Sequential mutations in a two-helix interface on bacterial RNA pyrophosphohydrolase

The target is RNA pyrophosphohydrolase, a bacterial enzyme that trims the 5′ end of messenger RNA and so promotes its decay. The binder is a 69-residue minibinder. Both sequences are numbered from the first residue shown.

Target sequence: MIDQNGYRLNVGIVLANKHGQLFWGKRVKACGWQFPQGGVNAYETLEETMFRELAEEVGLTEKDVNILATTKHWLHYKLPAHMRRPTQTPVCIGQKQKWFLLLLTESDDKINLNAVEKPEFNSWRWVKYWEPLKQVVYFKRDIYSRVLTEFEPIIKSKKASQTCSHIHK

Starting binder sequence: QKLELDEEEEEWLEEVIEEALVLADDNADPDESDSEIIARAYDAALAVARENGIDEEVLRAVFEAVLAQ

A model of the two together, with the target as the first chain:
Amino acid sequence: MIDQNGYRLNVGIVLANKHGQLFWGKRVKACGWQFPQGGVNAYETLEETMFRELAEEVGLTEKDVNILATTKHWLHYKLPAHMRRPTQTPVCIGQKQKWFLLLLTESDDKINLNAVEKPEFNSWRWVKYWEPLKQVVYFKRDIYSRVLTEFEPIIKSKKASQTCSHIHK
Amino acid sequence: QKLELDEEEEEWLEEVIEEALVLADDNADPDESDSEIIARAYDAALAVARENGIDEEVLRAVFEAVLAQ
Repeated sequence: MIDQNGYRLNVGIVLANKHGQLFWGKRVKACGWQFPQGGVNAYETLEETMFRELAEEVGLTEKDVNILATTKHWLHYKLPAHMRRPTQTPVCIGQKQKWFLLLLTESDDKINLNAVEKPEFNSWRWVKYWEPLKQVVYFKRDIYSRVLTEFEPIIKSKKASQTCSHIHK
Repeated sequence: QKLELDEEEEEWLEEVIEEALVLADDNADPDESDSEIIARAYDAALAVARENGIDEEVLRAVFEAVLAQ
């Protein structure tokens, strides 16, 4: 779905495990590794889009994860001129993205890259929190930096909570 | 037209191609086939190659090498 300003609406997913590591997937069609992401369909909320992409690309459902955060603001990128299609209706000049931080609450065995006939990813691994920023395609680095910076305090808070228990009964 | 690239030029062209493939796929319409997406990425990379005086056969070779990764 493309908005009135020419931005395609998109959702991204930072999927963390209880150790603070992140899901990192290898693309089937294009080069490289990335976080799960996908376009917003007409009449979907952002959360509906996020869960549809999670199911299609990673094989997980809302019962397998907790939503820890969403990014506060739309994050934009513009298409370079050679990637724009001036005869497209509506004209697309770039994307705007909202990101969700998810915590996997089930076993890694629940991850299934083959949930749909045309998988997005053909391989995946857990990586250290900042590793994606080093590996992602260069034009996504600014968005990834902003997303991971916004989410880092929330991940650290969860790890601190998991290791700190002083109450007895 | 450039018929051969040095190492730095080839790395740059690989990045151009990689950008085009990722952007074309990320911004594909729902009914676009994989071959249509790849063709759009190729056309975009070709436009950049022409602006920089790079021969199309050089672009095609590097493009195919990137896809084979």

All structures and binding outcomes described here are computed; none is measured by experiment. Each mutant is compared with the parent sequence, meaning the best design so far, and replaces it only if it is predicted to be better.

The site on the target combines a greasy patch with a ring of positive charge. Tyr77, Leu79, Pro80, Met83 and Phe139 form the patch; Arg8, Arg27, Lys29, Arg85 and Lys140 supply the charge. The binder meets it with two helices and the loop between them. On its first helix, Leu23 sits on the greasy patch, Asp25 and Asp26 form salt bridges with the basic residues, and Asn27 hydrogen-bonds to Arg8, Tyr77 and Gln95. In the loop, Asp29 and Glu32 pair with Arg85, and Asp29 also pairs with Arg8. On the second helix, Asp34 pairs with Lys29, while Arg40, Ala44 and Val48 lie near Arg85, Met83 and His82.

Entry for the Glu19→Arg variant of this binder. Verdict: impaired binder, by a large predicted margin. In the parent sequence, Glu19 on the first helix hydrogen-bonds to target Tyr138 and rests against Tyr138 and Phe139. The model finds no reliable placement for the mutant, so its new contacts are unknown. A likely reason is the reversal of charge, which puts a positive side chain on a target surface already rich in positive residues. The parent sequence is retained.

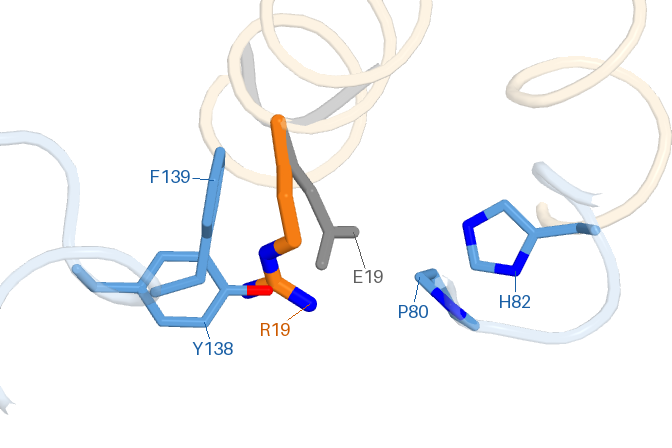
Glu19→Arg laid onto the earlier design's pose, with the old side chain in gray, the new one in orange and target residues Pro80, His82, Tyr138 and Phe139 in blue. Only one of the repeated predictions is pictured each time, with dashes for its possible hydrogen bonds; the description keeps to bonds found in a majority of the models.

The Ala44→Met mutant's affinity for the target is estimated to be lower than that of the parent sequence. Ala44, on the second helix, packs against target His82 and Met83. Met44 keeps the Met83 contact but loses the one with His82. The longer side chain probably fits less well where the helix runs close to the target. The parent sequence stands.

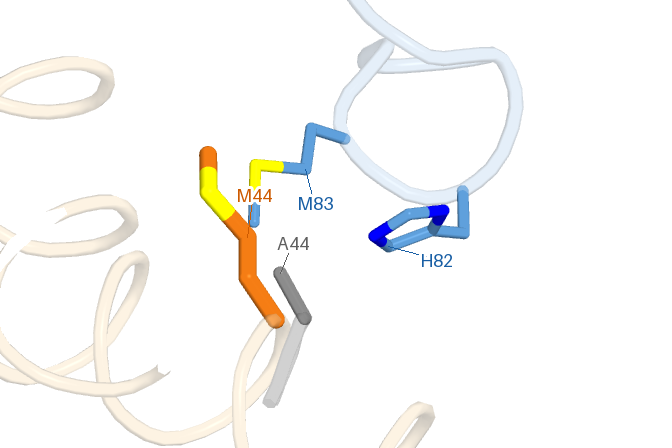
Ala44→Met beside target residues His82 and Met83.

A change is made to the second helix: Arg40→Thr. The predicted outcome for binding is essentially no change. Arg40 packs against target Arg85 although both are positively charged; Thr40 only grazes it. Relief from the like charge may offset the lost packing. The mutation is not carried forward.

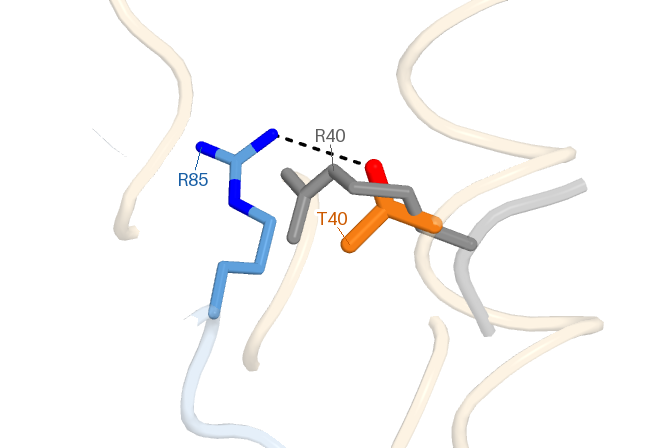
Arg40→Thr beside target residue Arg85.

Entry for the Ile37→Glu variant of this binder. Verdict: equivalent binder, as predicted. Ile37, on the second helix, has only slight contact with target Lys29, whereas Glu37 forms a salt bridge with it, and binder Asp25 now packs against the same lysine. The added pairing may bring little because Asp25 and Asp34 already neutralize Lys29. The parent sequence is unchanged.

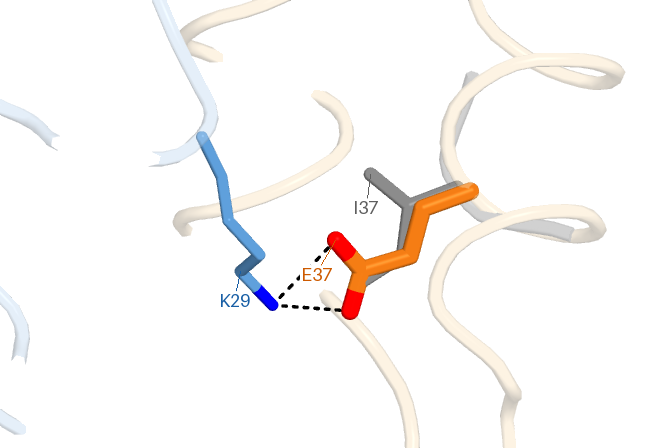
Ile37→Glu beside target residue Lys29.

The affinity of the double mutant Glu15→Arg, Asp26→Asn is estimated to be far lower than that of the parent sequence. Glu15 has no lasting contact with the target. Asp26 forms salt bridges with target Arg27 and Lys140, and its backbone hydrogen-bonds to Gln95. The mutant has no trustworthy modelled pose. Asparagine carries no charge and cannot form those salt bridges, which is a plausible cause, but the two mutations are not separated. Neither is kept.

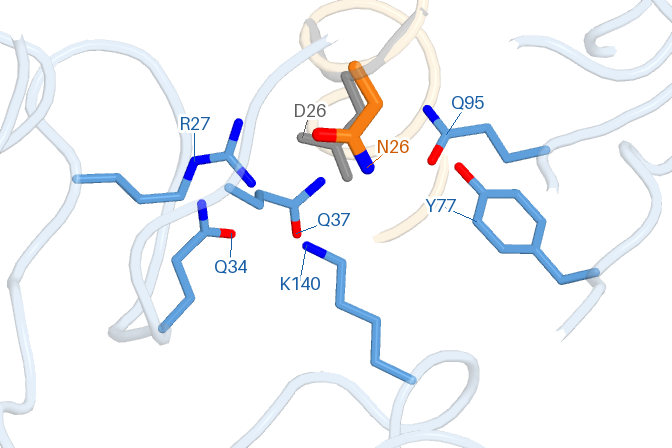
Asp26→Asn laid onto the earlier design's pose, with target residues Arg27, Gln34, Gln37, Tyr77, Gln95 and Lys140.

A change is made to the loop: Glu32→Arg. The predicted outcome for binding is a decline. Glu32 forms a salt bridge with target Arg85, and Arg32 settles into no stable contact. Two positive side chains are expected to repel each other, which fits the loss. The parent sequence remains in place.

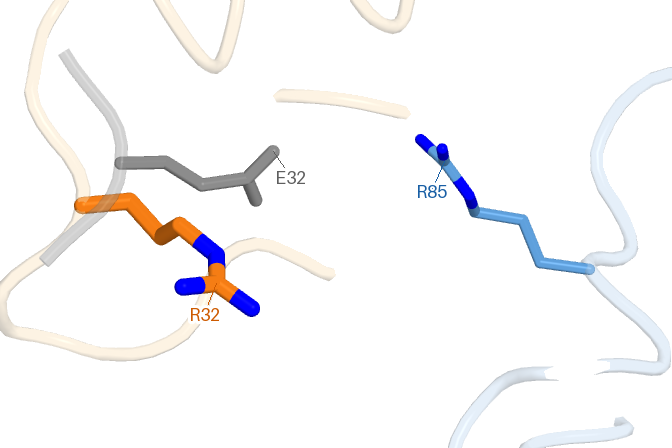
Glu32→Arg beside target residue Arg85.

Entry for the Asp29→Ala variant of this binder. Verdict: impaired binder, with a large predicted loss. Asp29, in the loop, forms salt bridges with both Arg8 and Arg85 of the target. Alanine has neither the charge nor the reach to replace them, and the mutant's pose cannot be modelled with confidence. Losing the negative charge is the likely explanation. The mutation is dropped.

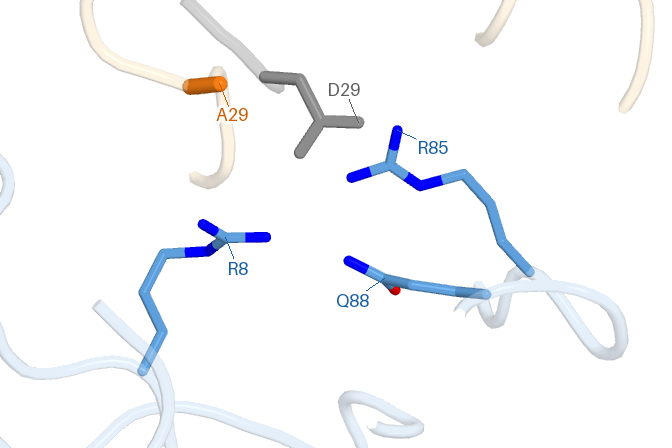
Asp29→Ala beside target residues Arg8, Arg85 and Gln88.

The affinity of the double mutant Leu23→Tyr, Asn27→Leu is estimated to be lower than that of the parent sequence. Leu23 covers the greasy patch of Tyr77, Leu79, Pro80, Met83 and Phe139. Asn27 hydrogen-bonds to Tyr77 and Gln95 and, through its backbone, to Arg8. No dependable pose is available for the mutant. Leucine at position 27 cannot make the side-chain hydrogen bonds, but this pair alone does not show which mutation does the harm. The parent sequence is kept.

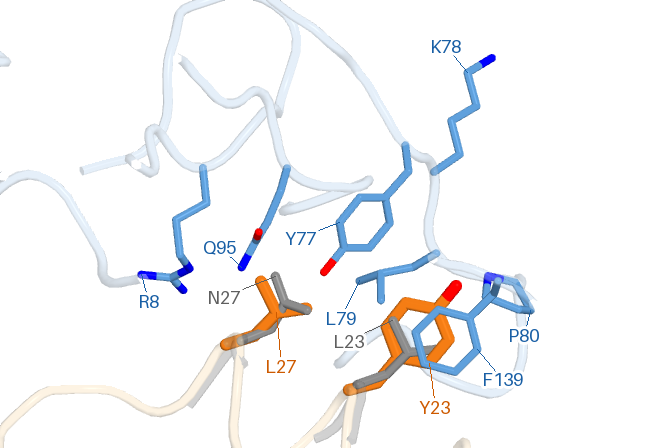
Leu23→Tyr and Asn27→Leu beside target residues Arg8, Tyr77, Lys78, Leu79, Pro80, Gln95 and Phe139.

Two changes are made to the first helix: Leu21→Ala and Leu23→Val. The predicted outcome for binding is a decline. Leu21 only brushes target Ala30 and Cys31, while Leu23 is the main contact with the greasy patch. Both replacements are smaller, so reduced hydrophobic contact is a reasonable inference, although the mutant's pose is uncertain and the two effects cannot be divided. Neither mutation is adopted.

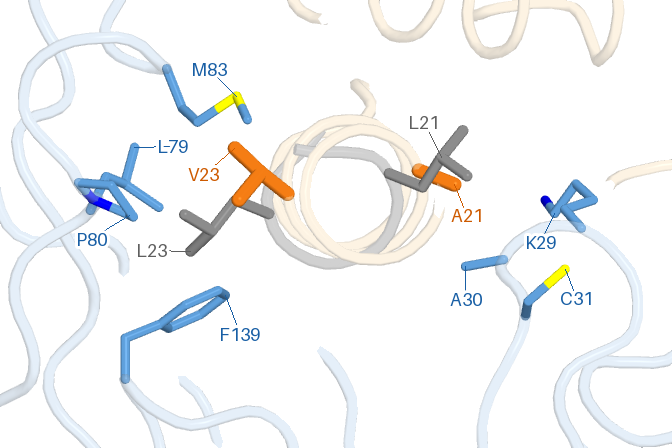
Leu21→Ala and Leu23→Val beside target residues Lys29, Ala30, Cys31, Leu79, Pro80, Met83 and Phe139.

Entry for the Ala20→Leu, Asn27→Gln variant of this binder. Verdict: impaired binder, and severely so by prediction. Ala20 packs against target Met83, and Asn27 holds its hydrogen bonds to Tyr77 and Gln95. Leucine is bulkier than alanine, and glutamine is longer than asparagine while keeping the same polar group. Either change in size could disturb a close fit, but the model gives no firm pose to decide between them. The parent sequence persists.

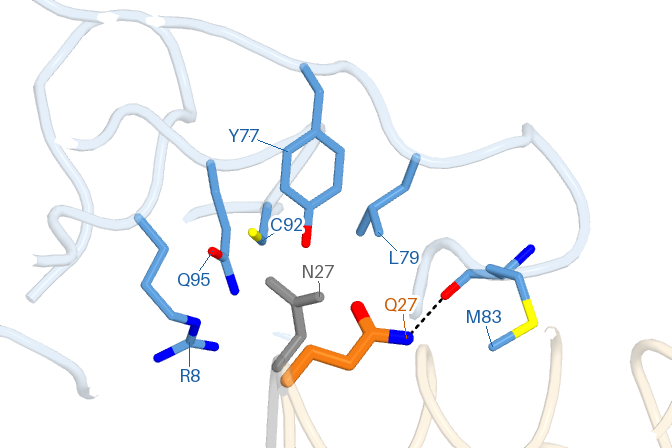
Asn27→Gln beside target residues Arg8, Tyr77, Leu79, Met83, Cys92 and Gln95.

The Ala24→Tyr mutant's affinity for the target is estimated to be far lower than that of the parent sequence. Ala24, on the first helix, makes only slight contact with target Met83. Tyrosine is much larger, and crowding is the probable problem, though the lack of a reliable pose leaves this unconfirmed. Alanine stays at position 24.

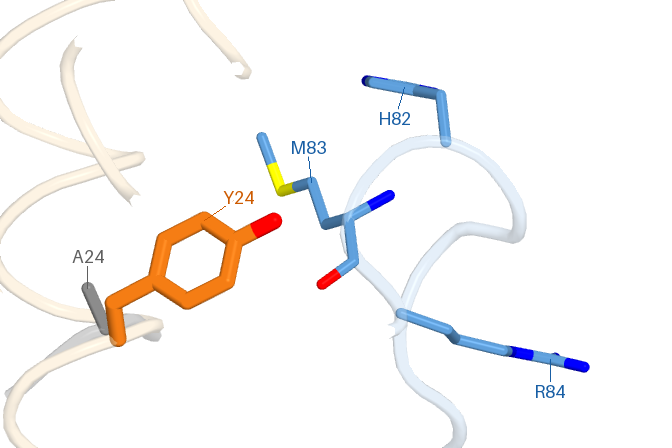
Ala24→Tyr beside target residues His82, Met83 and Arg84.

Two changes are made to the first helix: Asp25→Phe and Asn27→Tyr. The predicted outcome for binding is about the same as before. Phe25 gives up the salt bridges with target Arg27 and Lys29 and packs against Lys29 and Ala30 instead; it also removes a negative charge from near Glu120. Tyr27 packs against Leu79, Cys92, Gly94 and Gln95, and its side chain hydrogen-bonds to the backbone of Gln95. Elsewhere, Asp26 loses its backbone hydrogen bond to Gln95, while Glu19 gains one to His82. New aromatic packing may compensate for the lost polar contacts. The parent sequence is not replaced.

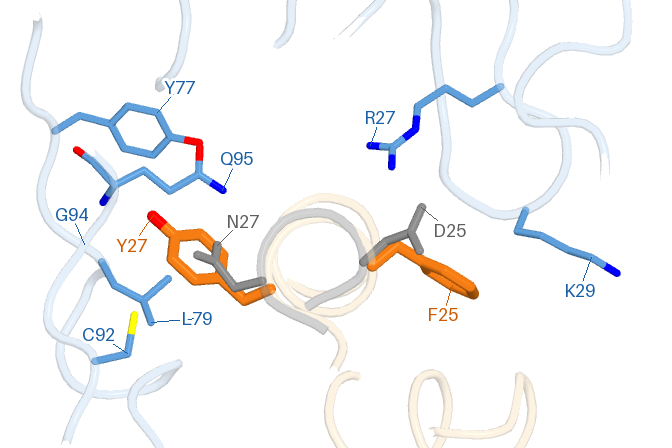
Asp25→Phe and Asn27→Tyr beside target residues Arg27, Lys29, Tyr77, Leu79, Cys92, Gly94 and Gln95.

Entry for the Asp26→Val, Val48→Phe variant of this binder. Verdict: impaired binder, far below the parent sequence by prediction. Asp26 pairs with target Arg27 and Lys140, and Val48, on the second helix, packs against His82. Valine cannot form salt bridges, and phenylalanine is considerably larger than valine. The loss of charge at position 26 is a plausible contributor, but the mutations come together and the pose is unreliable. Both are discarded.

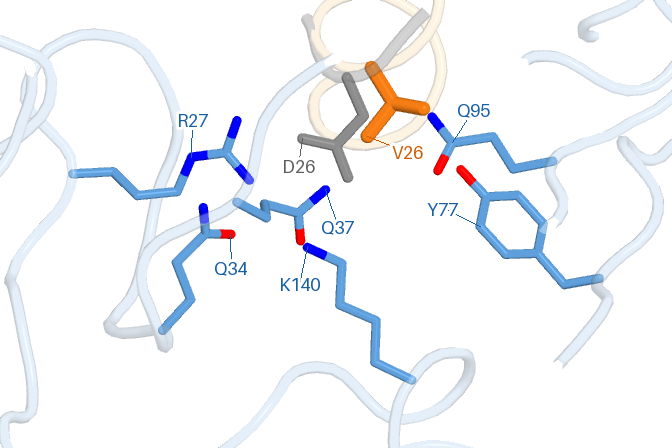
Asp26→Val laid onto the earlier design's pose, with target residues Arg27, Gln34, Gln37, Tyr77, Gln95 and Lys140.

The affinity of the Asn27→Leu mutant, here a single mutation, is estimated to be far lower than that of the parent sequence. Asn27 contacts Tyr77 and Gln95 through side-chain hydrogen bonds. Leucine is similar in size but nonpolar, so the loss of those bonds is the likely cause, even though no confident model shows where Leu27 goes. The result indicates that this mutation is harmful by itself, including in the earlier pairing with Leu23→Tyr. Asparagine is retained.

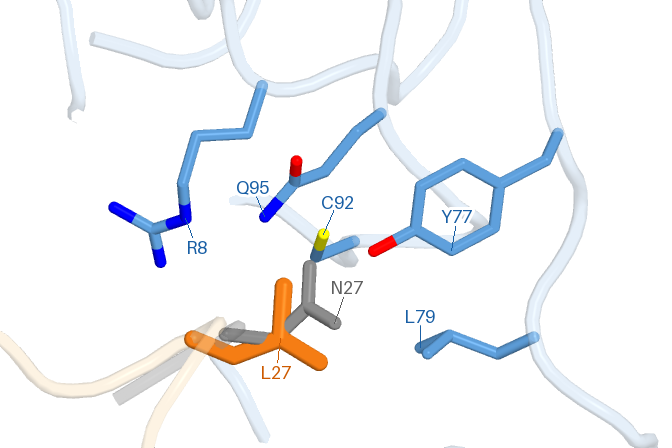
Asn27→Leu beside target residues Arg8, Tyr77, Leu79, Cys92 and Gln95.

A change is made to the second helix: Arg40→Trp. The predicted outcome for binding is a large improvement. Trp40 packs against target Met83 as well as Arg85, and its side chain hydrogen-bonds to the backbone of Met83. Asp29 loses its salt bridge with Arg85 in the process. The broad aromatic surface probably accounts for the gain, since Arg40→Thr also removes the like charge but brings no benefit. This mutant becomes the parent sequence, and Trp40 is carried forward.

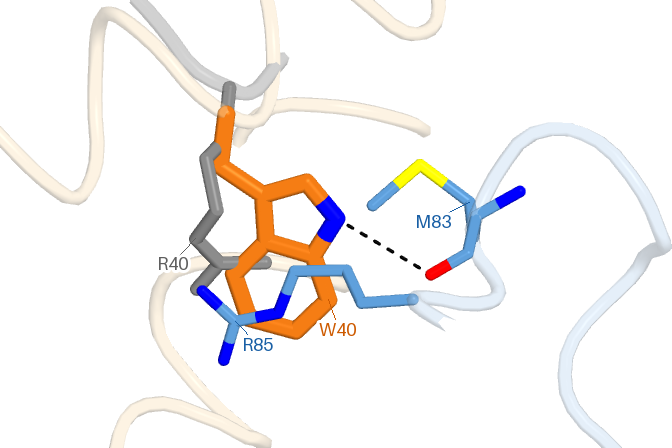
Arg40→Trp beside target residues Met83 and Arg85.

Entry for the Pro30→Asp variant of this binder, now built on Trp40. Verdict: equivalent binder, as predicted. Pro30, in the loop, has no steady contact with the target, and Asp30 comes only marginally near Asn41. Leu23 loses its packing against Leu79. The small changes in contact are in keeping with a neutral result. The Trp40 parent sequence stays.

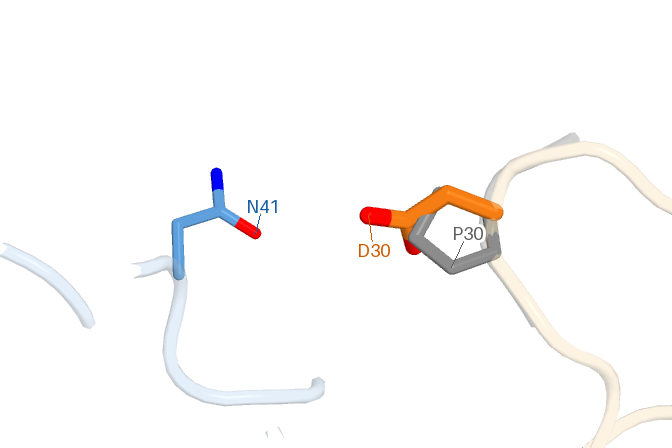
Pro30→Asp beside target residue Asn41.

The affinity of the double mutant Ala24→Val, Glu32→Lys is estimated to be far lower than that of the parent sequence. Val24 touches Met83 as lightly as Ala24 does. Lys32 loses the salt bridge with target Arg85 and finds no steady partner. Ala20 gains packing against Met83, but Leu23 loses Leu79 and Asp25 loses its salt bridge with Lys29. Like charge facing Arg85 is a likely factor, as with Glu32→Arg, though the share due to Val24 is unknown. The mutations are not kept.

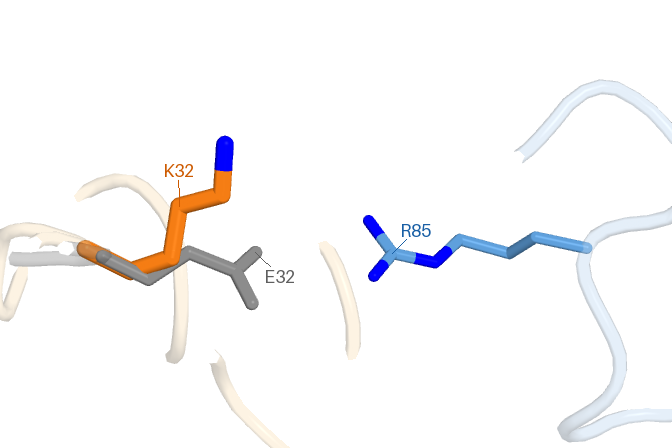
Glu32→Lys beside target residue Arg85.

Two changes are made to the parent sequence: Leu23→Tyr on the first helix and Ala44→Gly on the second. The predicted outcome for binding is an improvement. Tyr23 packs against the same five target residues as Leu23: Tyr77, Leu79, Pro80, Met83 and Phe139. Gly44 only skims His82 and Met83, and Ala20 gains packing against Met83. Less bulk at position 44 may let the helices settle more closely, but the contacts do not explain the gain fully or assign it to either mutation. Both are carried forward.

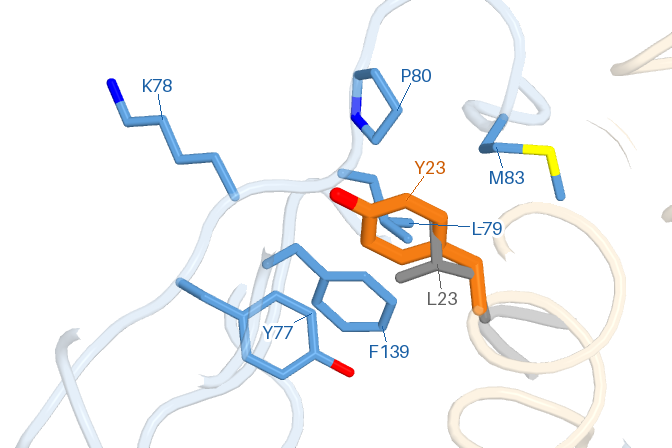
Leu23→Tyr beside target residues Tyr77, Lys78, Leu79, Pro80, Met83 and Phe139.

The best design overall carries Leu23→Tyr, Arg40→Trp and Ala44→Gly, and it is predicted to bind far better than the starting binder. Its modelled interface is confident.

Best binder sequence: QKLELDEEEEEWLEEVIEEALVYADDNADPDESDSEIIAWAYDGALAVARENGIDEEVLRAVFEAVLAQ

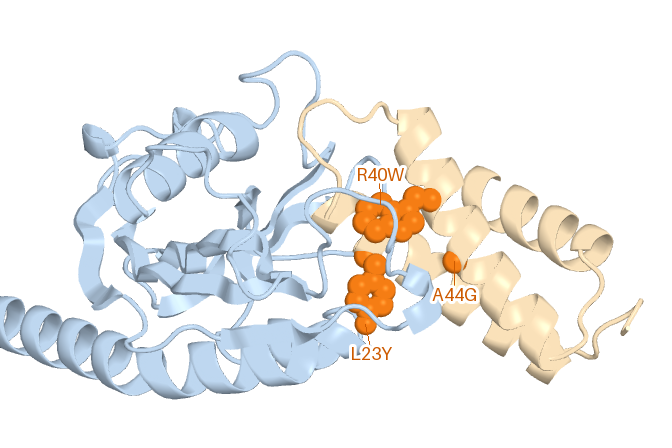
The whole final complex, with the target in pale blue, the binder in pale orange and the side chains that differ from the start as orange spheres.

Taken together, the predictions favor a binder that covers the target's greasy patch and answers its positive charges. Position 23 wants a sizeable hydrophobic or aromatic side chain against Tyr77, Leu79, Pro80, Met83 and Phe139; leucine and tyrosine both fill this role, while valine appears only in a weaker double mutant. Position 40 favors tryptophan, which reaches Met83 and Arg85 where threonine does not.

Acidic residues suit the basic rim. Asp29 is strongly supported by its single mutant, and Glu32 should not become positive opposite Arg85. Asp26 probably matters too, although both of its replacements are tested alongside other mutations. Asp25 seems more replaceable, at least when phenylalanine there is paired with Tyr27. Extra negative charge near Lys29, as at position 37, adds nothing noticeable.

Position 27 needs to hydrogen-bond near Tyr77 and Gln95. Asparagine does so, tyrosine is tolerated in one double mutant, and leucine is clearly disfavored. Glu19 should not be changed to arginine beside Tyr138 and Phe139. Where the helices run close to the target, small residues are the safer choice: tyrosine at position 24 and methionine at position 44 both weaken predicted binding, while glycine at 44 is compatible with the best design.